# A nanobody against a Thiomicrorhabdus substrate-binding protein

The target was a substrate-binding domain-containing protein from Thiomicrorhabdus, possibly a single domain of it.

Target sequence: MVIVNPSVQAEDIDAQTLGRIYAMQIKNWNDGQPVRVFTFPSNSKVHHQFVISKMKIQPHQLERLWNRLIFTGTGRTPTVVKNVQEMLQKVKSTPGAIGYVTDSDVTSDVKVLVIGK

The binder was a 120-residue nanobody, numbered sequentially here rather than by an antibody scheme.

Starting binder: EVQLVESGGGLVQAGGSLRLSCAASGFTVSDHPLYWYRQAPGKEREWVAAIQRDGDTTYADSVKGRFTISRDNSKNTVYLQMNSLKPEDTAVYYCNVFRRLGRRRQKNYWGQGTQVTVSS

Modelled complex:
Amino acid sequence: MVIVNPSVQAEDIDAQTLGRIYAMQIKNWNDGQPVRVFTFPSNSKVHHQFVISKMKIQPHQLERLWNRLIFTGTGRTPTVVKNVQEMLQKVKSTPGAIGYVTDSDVTSDVKVLVIGK
Amino acid sequence: EVQLVESGGGLVQAGGSLRLSCAASGFTVSDHPLYWYRQAPGKEREWVAAIQRDGDTTYADSVKGRFTISRDNSKNTVYLQMNSLKPEDTAVYYCNVFRRLGRRRQKNYWGQGTQVTVSS
């Protein structure tokens, strides 16, 4: 489940747009609100499952992209959270935030973003 | 039926203050996140302020220190206190509530808006 702060006005995006958000290529939502990207550690199961199932790419492809951004000095990577409780807290309290959790972890304080295609 | 009715808008000189009200019906304001947005002519609607279920508040950078969101649970009403108003604050101001209705059922509800005009 992709989750966003309820201030995010989008209801759905396609998988390509999700990939561009996590690649740090999209800086603002359509209304100009800054995108704030949160992720679990790259070596976690939940991160791997998210990248494969929602972006439909391999986790190492995303890691190479982030490493390229760091190496070239042209961007920054998403903010890493330690656990589900921190993910939920950051998304609920950070306008413009995007993150992910499993279906069973979704709370009433966060908005689910539908990922198409 | 969920309804949100904004009031308190008007014409004010730069440096002045206004207090907007959002009267809610069909739900309890302390049970849901509520938001203020604004839309100037020809611009995208932008987020202004938020109050969470637990009472935490957040603000857009352009209004921090000047605007305060609050609620009065006994009146089922959310407020936006706007101080030190500037001409760039001129917009229609909208109240918004987010409600989760089920695991995959969710909805944002909007009021009709109230006009705020700040003259120099």

The site consisted mostly of target loops: an N-terminal stretch around P6 and S7, the region of P95, and a run from V106 to V112. The nanobody met it with all three CDRs and several framework residues. Every structure and binding effect below was predicted in silico, not measured. Each trial was compared with the baseline, the best design up to that point.

## CDR3 and the neighbouring CDR2

Trial 1 combined T58V, Q106L and N108S in the binder, and predicted binding weakened sharply. Binder T58 had rested on target P95, while Q106 had lain against target K111 and V112 and hydrogen-bonded to the V112 backbone. Binder N108 had only grazed the target. Leucine cannot make that side-chain hydrogen bond, a plausible cost, but the variant had no reliable pose and the mutations could not be judged separately.

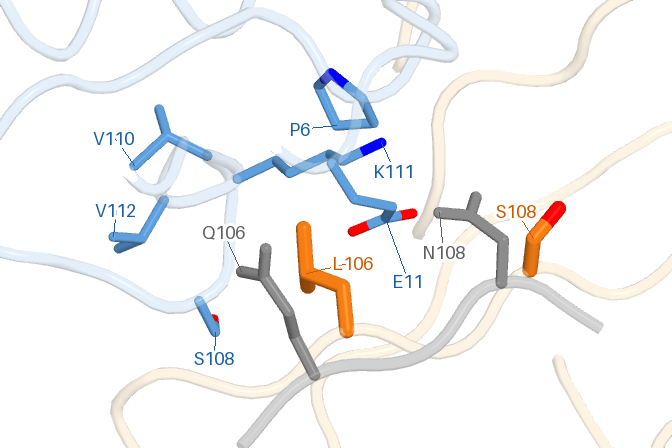
Q106L and N108S near target P6, E11, K111 and V112, with old side chains in gray, new ones in orange and target residues in blue. These views use one predicted model apiece and draw its polar contacts as dashes; the text counts only contacts that most of the models share.

Trial 2 introduced F98L, R104P and R105T, and the modelling suggested much looser binding. Binder F98 had sat against target P6, V110 and K111. Binder R104 had touched target M1 and formed a salt bridge with target D103, whereas R105 had no steady contact. An aromatic ring and two positive charges went at once, and no dependable complex remained to show which mattered.

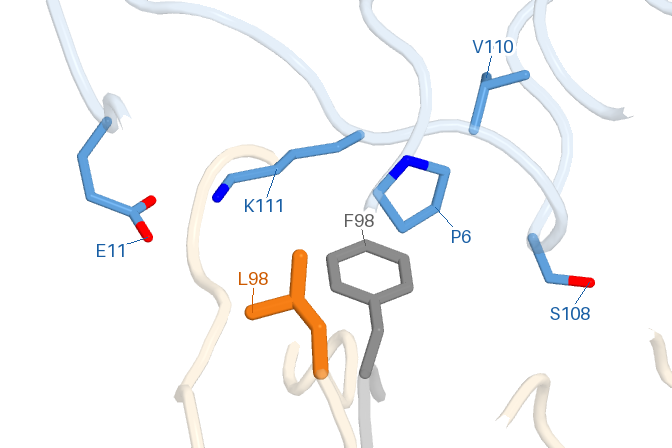
F98L, with the variant laid onto the earlier pose, near target P6, V110 and K111.

Trial 3 made F98Y alone, and the variant looked like a far worse binder in the prediction. Tyrosine adds only a hydroxyl, yet the placement on the target became uncertain. The space between target P6, V110 and K111 may have offered that polar group neither room nor a partner.

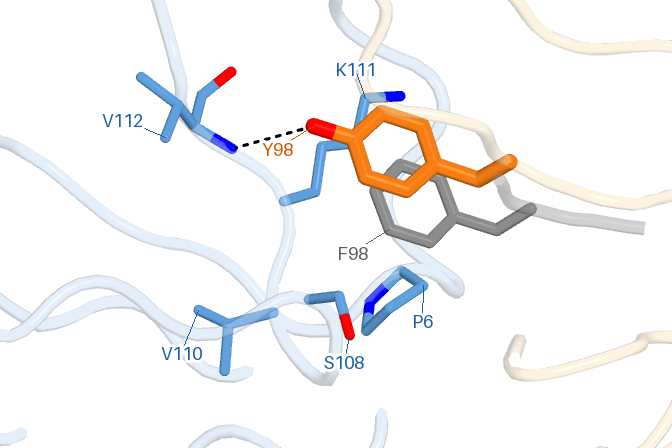
F98Y beside target P6, S108, V110 and K111.

In trial 4, with D54Y installed in CDR2, the binder was expected to be greatly inferior. Binder D54 had barely reached target K92, so its contacts did not explain the loss of a credible pose. An attraction between acid and lysine, or the shape of the CDR2 turn, may have depended on the aspartate.

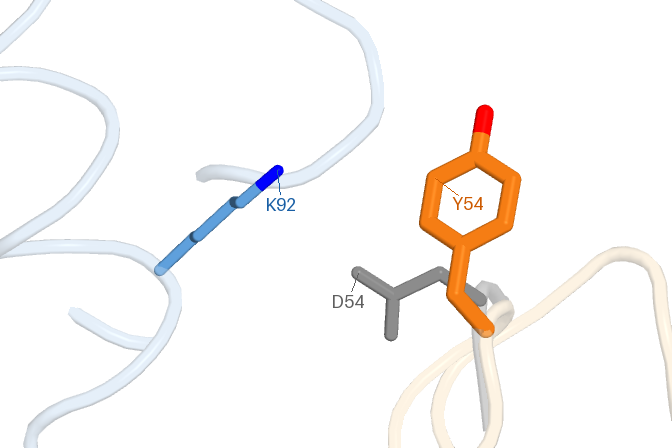
D54Y next to target K92.

Trial 5 tested N108Q, which was predicted to enhance affinity. The binder's asparagine had only brushed target P6, E11 and K111. Glutamine carries the same amide one carbon farther out, and it hydrogen-bonded to the P6 backbone and to K111, so the extra reach probably helped. Elsewhere, binder R103 gained contact with target S104 and binder R104 left target M1. N108Q entered the baseline.

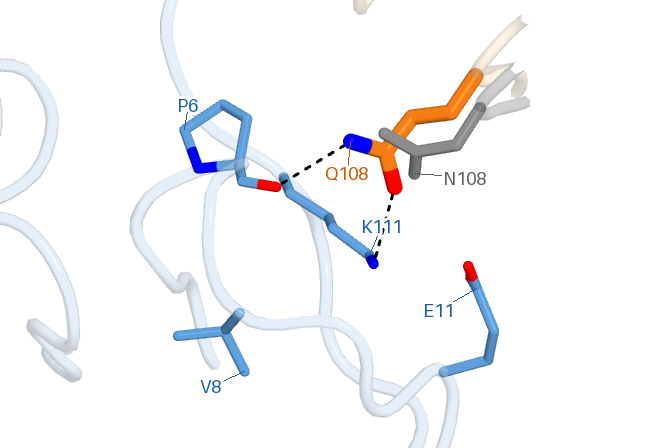
N108Q among target P6, V8, E11 and K111.

## Polar contacts along the target's C-terminal loop

Trial 6 brought together Y35L, R53F and R100K, and computed binding fell steeply, leaving no trustworthy pose. Binder Y35 had covered target P6 and S7, and R53 had formed a salt bridge with target D109. Binder R100 had lain along target V106 and S108, hydrogen-bonding to the backbone of T107 and V110. Phenylalanine cannot form the salt bridge, and lysine lacks arginine's spread of hydrogen-bond donors. Either might have hurt, but neither was isolated.

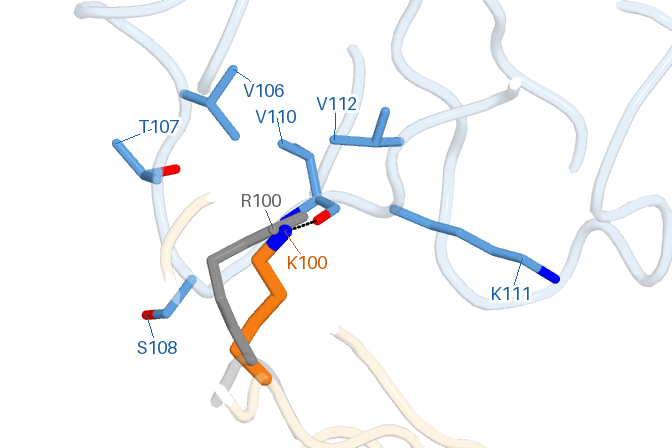
R100K beside the target loop that includes V106, T107, S108 and V110.

Trial 7 applied T58Y, Q106N and Q108N, and the model pointed to a much looser interaction. Both binder glutamines had bonded to target backbone, Q106 at V112 and Q108 at P6, and the shorter asparagines may have fallen short. Tyrosine also added bulk where threonine had met target P95. Without a convincing pose, these remained guesses.

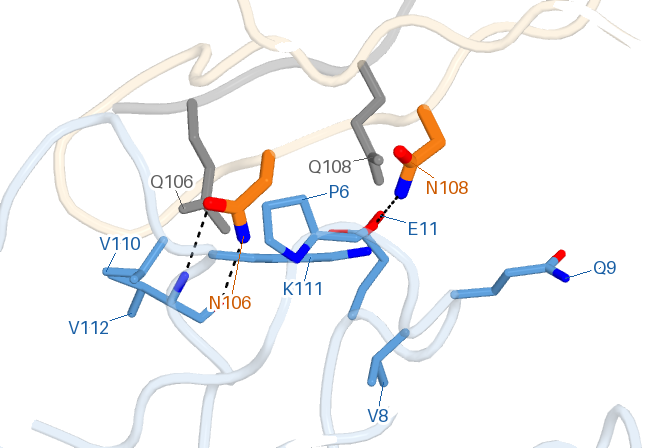
Q106N and Q108N near target P6, E11, K111 and V112.

## The CDR1 and CDR2 flanks and the P6 patch

Trial 8 made P33G in CDR1, and this variant looked like a better binder in the model. Neither residue held a steady contact with the target, and the only contact change was that binder R103 stopped resting on target D103. The contacts therefore did not explain the gain, though exchanging rigid proline for flexible glycine may have let the loop settle more comfortably. P33G was carried forward.

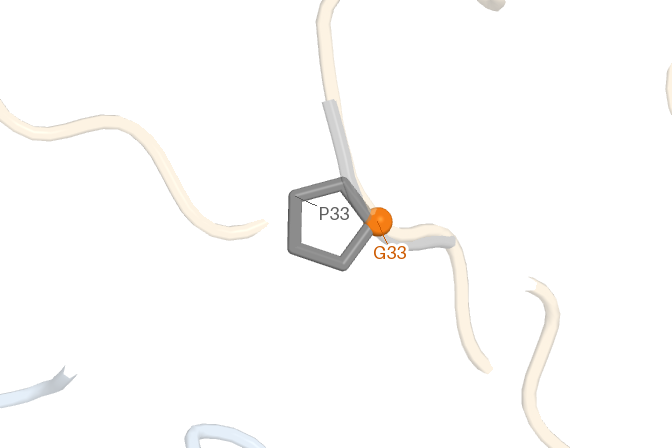
P33G, with no target residue close enough to be drawn.

Trial 9 installed T58G, giving a binder expected to be far inferior. Removing the side chain ended the contact with target P95. Binder R53 gained a hydrogen bond to target S108, and binder R103 and R104 touched target D103 and M1, but these evidently did not compensate. Covering the nonpolar proline ring seemed to matter.

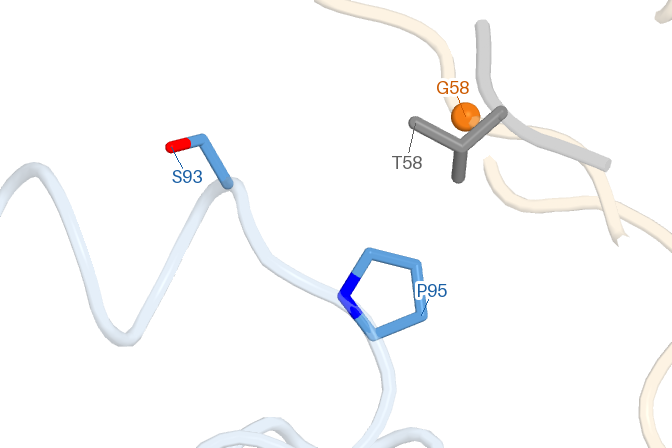
T58G opposite target S93 and P95.

Trial 10, F98P, was classed as strongly affinity-reducing in the prediction, and its pose could not be established. Proline removed the ring that had met target P6, V110 and K111. It also lacks a backbone NH and may have distorted the base of CDR3.

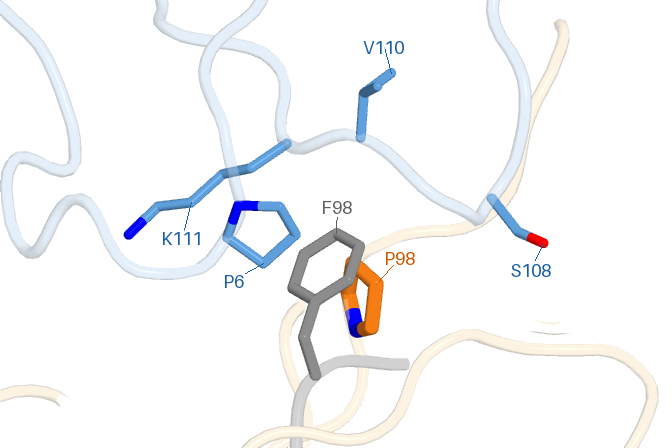
F98P near target P6, S108, V110 and K111.

Trial 11 tried T58R, which left predicted binding about as it was. Arginine kept the contact with target P95, presumably through its aliphatic stem, and added a hydrogen bond to the backbone of target S93. Binder R103 and R104 again touched target D103 and M1. Additional contacts did not guarantee a gain, and the baseline kept threonine.

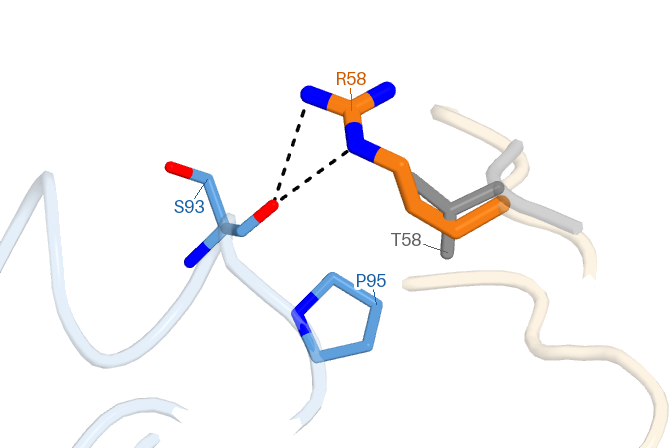
T58R alongside target S93 and P95.

Trial 12 took Y35L alone, and the modelled complex suggested little change in binding. Leucine covered target P6 and S7 as tyrosine had. Binder Y37 gained a hydrogen bond to the target P6 backbone, Q108 lost its bonds to target P6 and K111, and R103 and R104 made the same contacts as in trial 11. Position 35 apparently did not need an aromatic ring in this pose, which cast suspicion on the other mutations in trial 6. Tyrosine stayed.

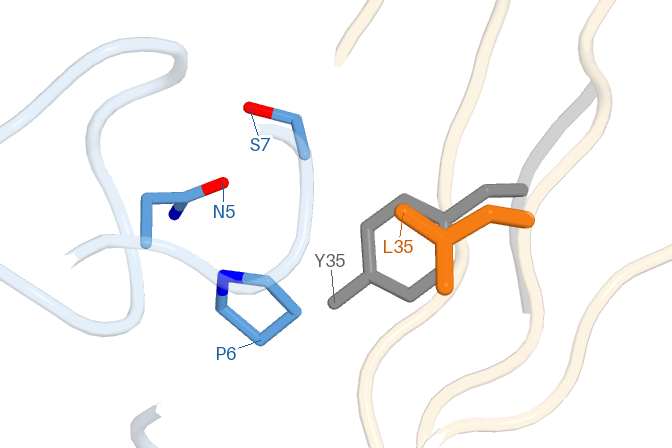
Y35L against target N5, P6 and S7.

Trial 13 isolated F98L, and the variant looked like a worse binder in the model. Leucine still met target P6 and K111 but no longer reached V110, and a new hydrogen bond from binder Y37 to the target P6 backbone did not make up for it. The decline was milder than with tyrosine or proline, suggesting that this spot preferred a large, flat, wholly nonpolar side chain.

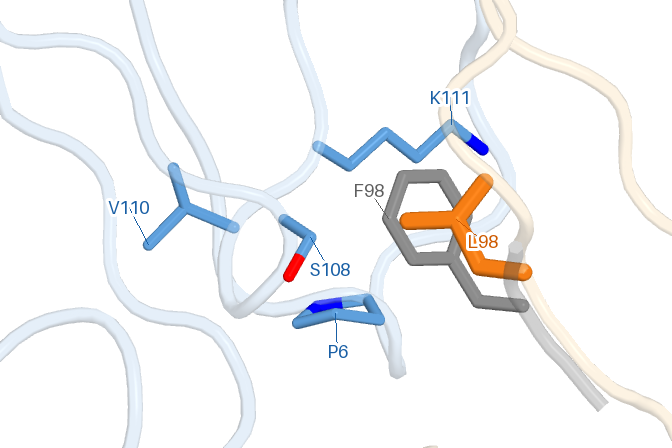
F98L among target P6, S108, V110 and K111.

With Y35V in trial 14, the binder was expected to be much poorer, and no reliable pose emerged. Valine is nonpolar like the tolerated leucine, but shorter and branched closer to the backbone. It probably could not span the gap to target P6 and S7.

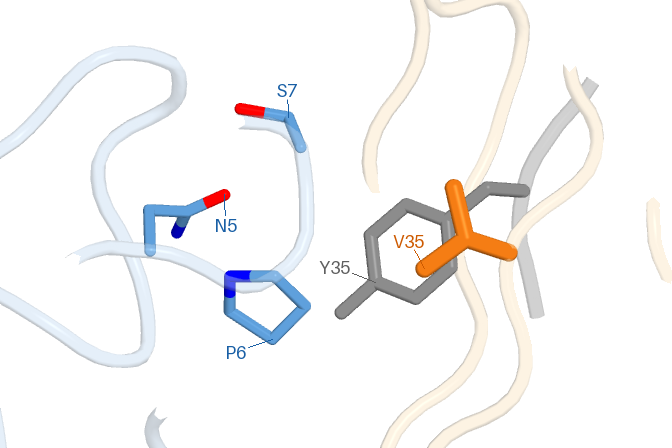
Y35V facing target N5, P6 and S7.

## The K92 and M1 edges of the site

Trial 15 combined Q52F, T58L and R104P, and was predicted to enhance affinity. Binder Q52 had hydrogen-bonded to the backbone of target K92, while phenylalanine lay against target K92 and D109. Binder L58 kept the contact with target P95 and extended it to S93. Binder P104 rested on target M1, where the baseline's arginine had no steady contact.

The pose also shifted. Binder H32 met target S108, the G33 backbone hydrogen-bonded to that serine, and Y35 bonded to its backbone. In exchange, binder Y35 left target S7, and Y37 lost its contacts with target S7 and Q9. Broader nonpolar contact may have driven the gain, but no single mutation could be credited. All three joined the baseline.

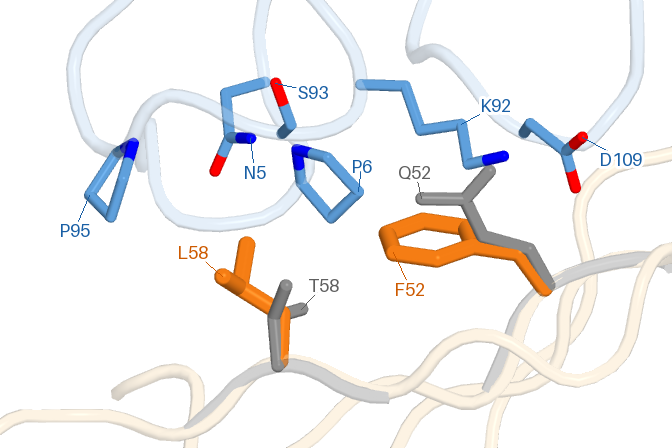
T58L and Q52F, with the old binder laid onto the new pose, near target K92, S93, P95 and D109.

Trial 16 made H32Y, P104R and Q108N, and computed binding weakened greatly. Binder Y32 touched target S108 as histidine had, while R104 met target D103 instead of M1. Binder Q108 had been hydrogen-bonding to target E11, which asparagine only grazed. Binder F98 also lost target P6 and S108, and Q106 lost its contact with target K111. The shorter amide fitted the lesson of trial 5, although any of the mutations could have contributed.

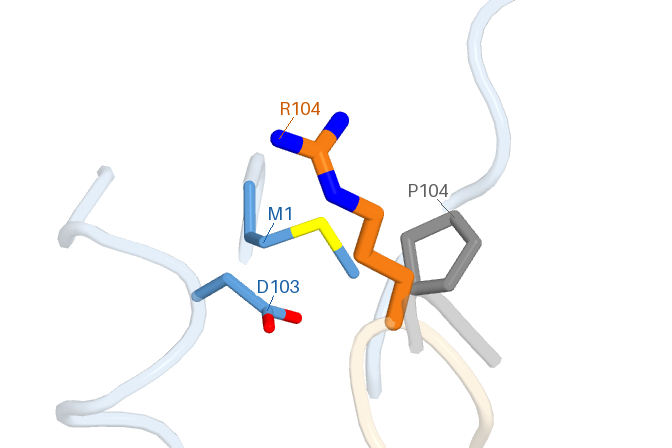
P104R near target M1 and D103.

## What the target wants from a binder

The best design came from trial 15 and carried P33G, Q52F, T58L, R104P and N108Q. It was predicted to bind far better than the starting nanobody, with a confidently modelled interface.

Final binder: EVQLVESGGGLVQAGGSLRLSCAASGFTVSDHGLYWYRQAPGKEREWVAAIFRDGDTLYADSVKGRFTISRDNSKNTVYLQMNSLKPEDTAVYYCNVFRRLGRPRQKQYWGQGTQVTVSS

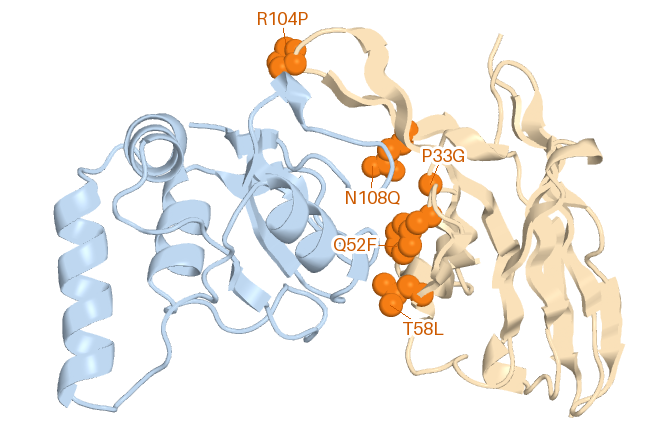
The whole final complex, with the target in pale blue, the binder in pale orange and side chains that differ from the start as orange spheres.

The predictions favored phenylalanine at binder position 98, against target P6, S108, V110 and K111. Position 35 needed enough length to reach target P6, which tyrosine provided, as did leucine in the earlier pose. Position 58 needed a side chain covering target P95, and glycine was preferred to proline at 33. Binder F52 on target K92 and D109, L58, and P104 on target M1 were supported only as a group.

Around this packing, the predictions favored polar side chains with sufficient reach. Binder Q108 hydrogen-bonded to target E11, and Q106 to the backbone of target T107, V110 and V112. Charges were complementary: binder D54 and D56 paired with target K92, R53 with target D109, and R100 and R103 with target D103. Of these polar positions, only 54 and 108 were tested singly.

The predictions argued against tyrosine, leucine or proline at binder position 98, valine at 35, glycine at 58, tyrosine at 54 and asparagine at 108. More tentatively, they discouraged replacing binder Q106, R53 or R100.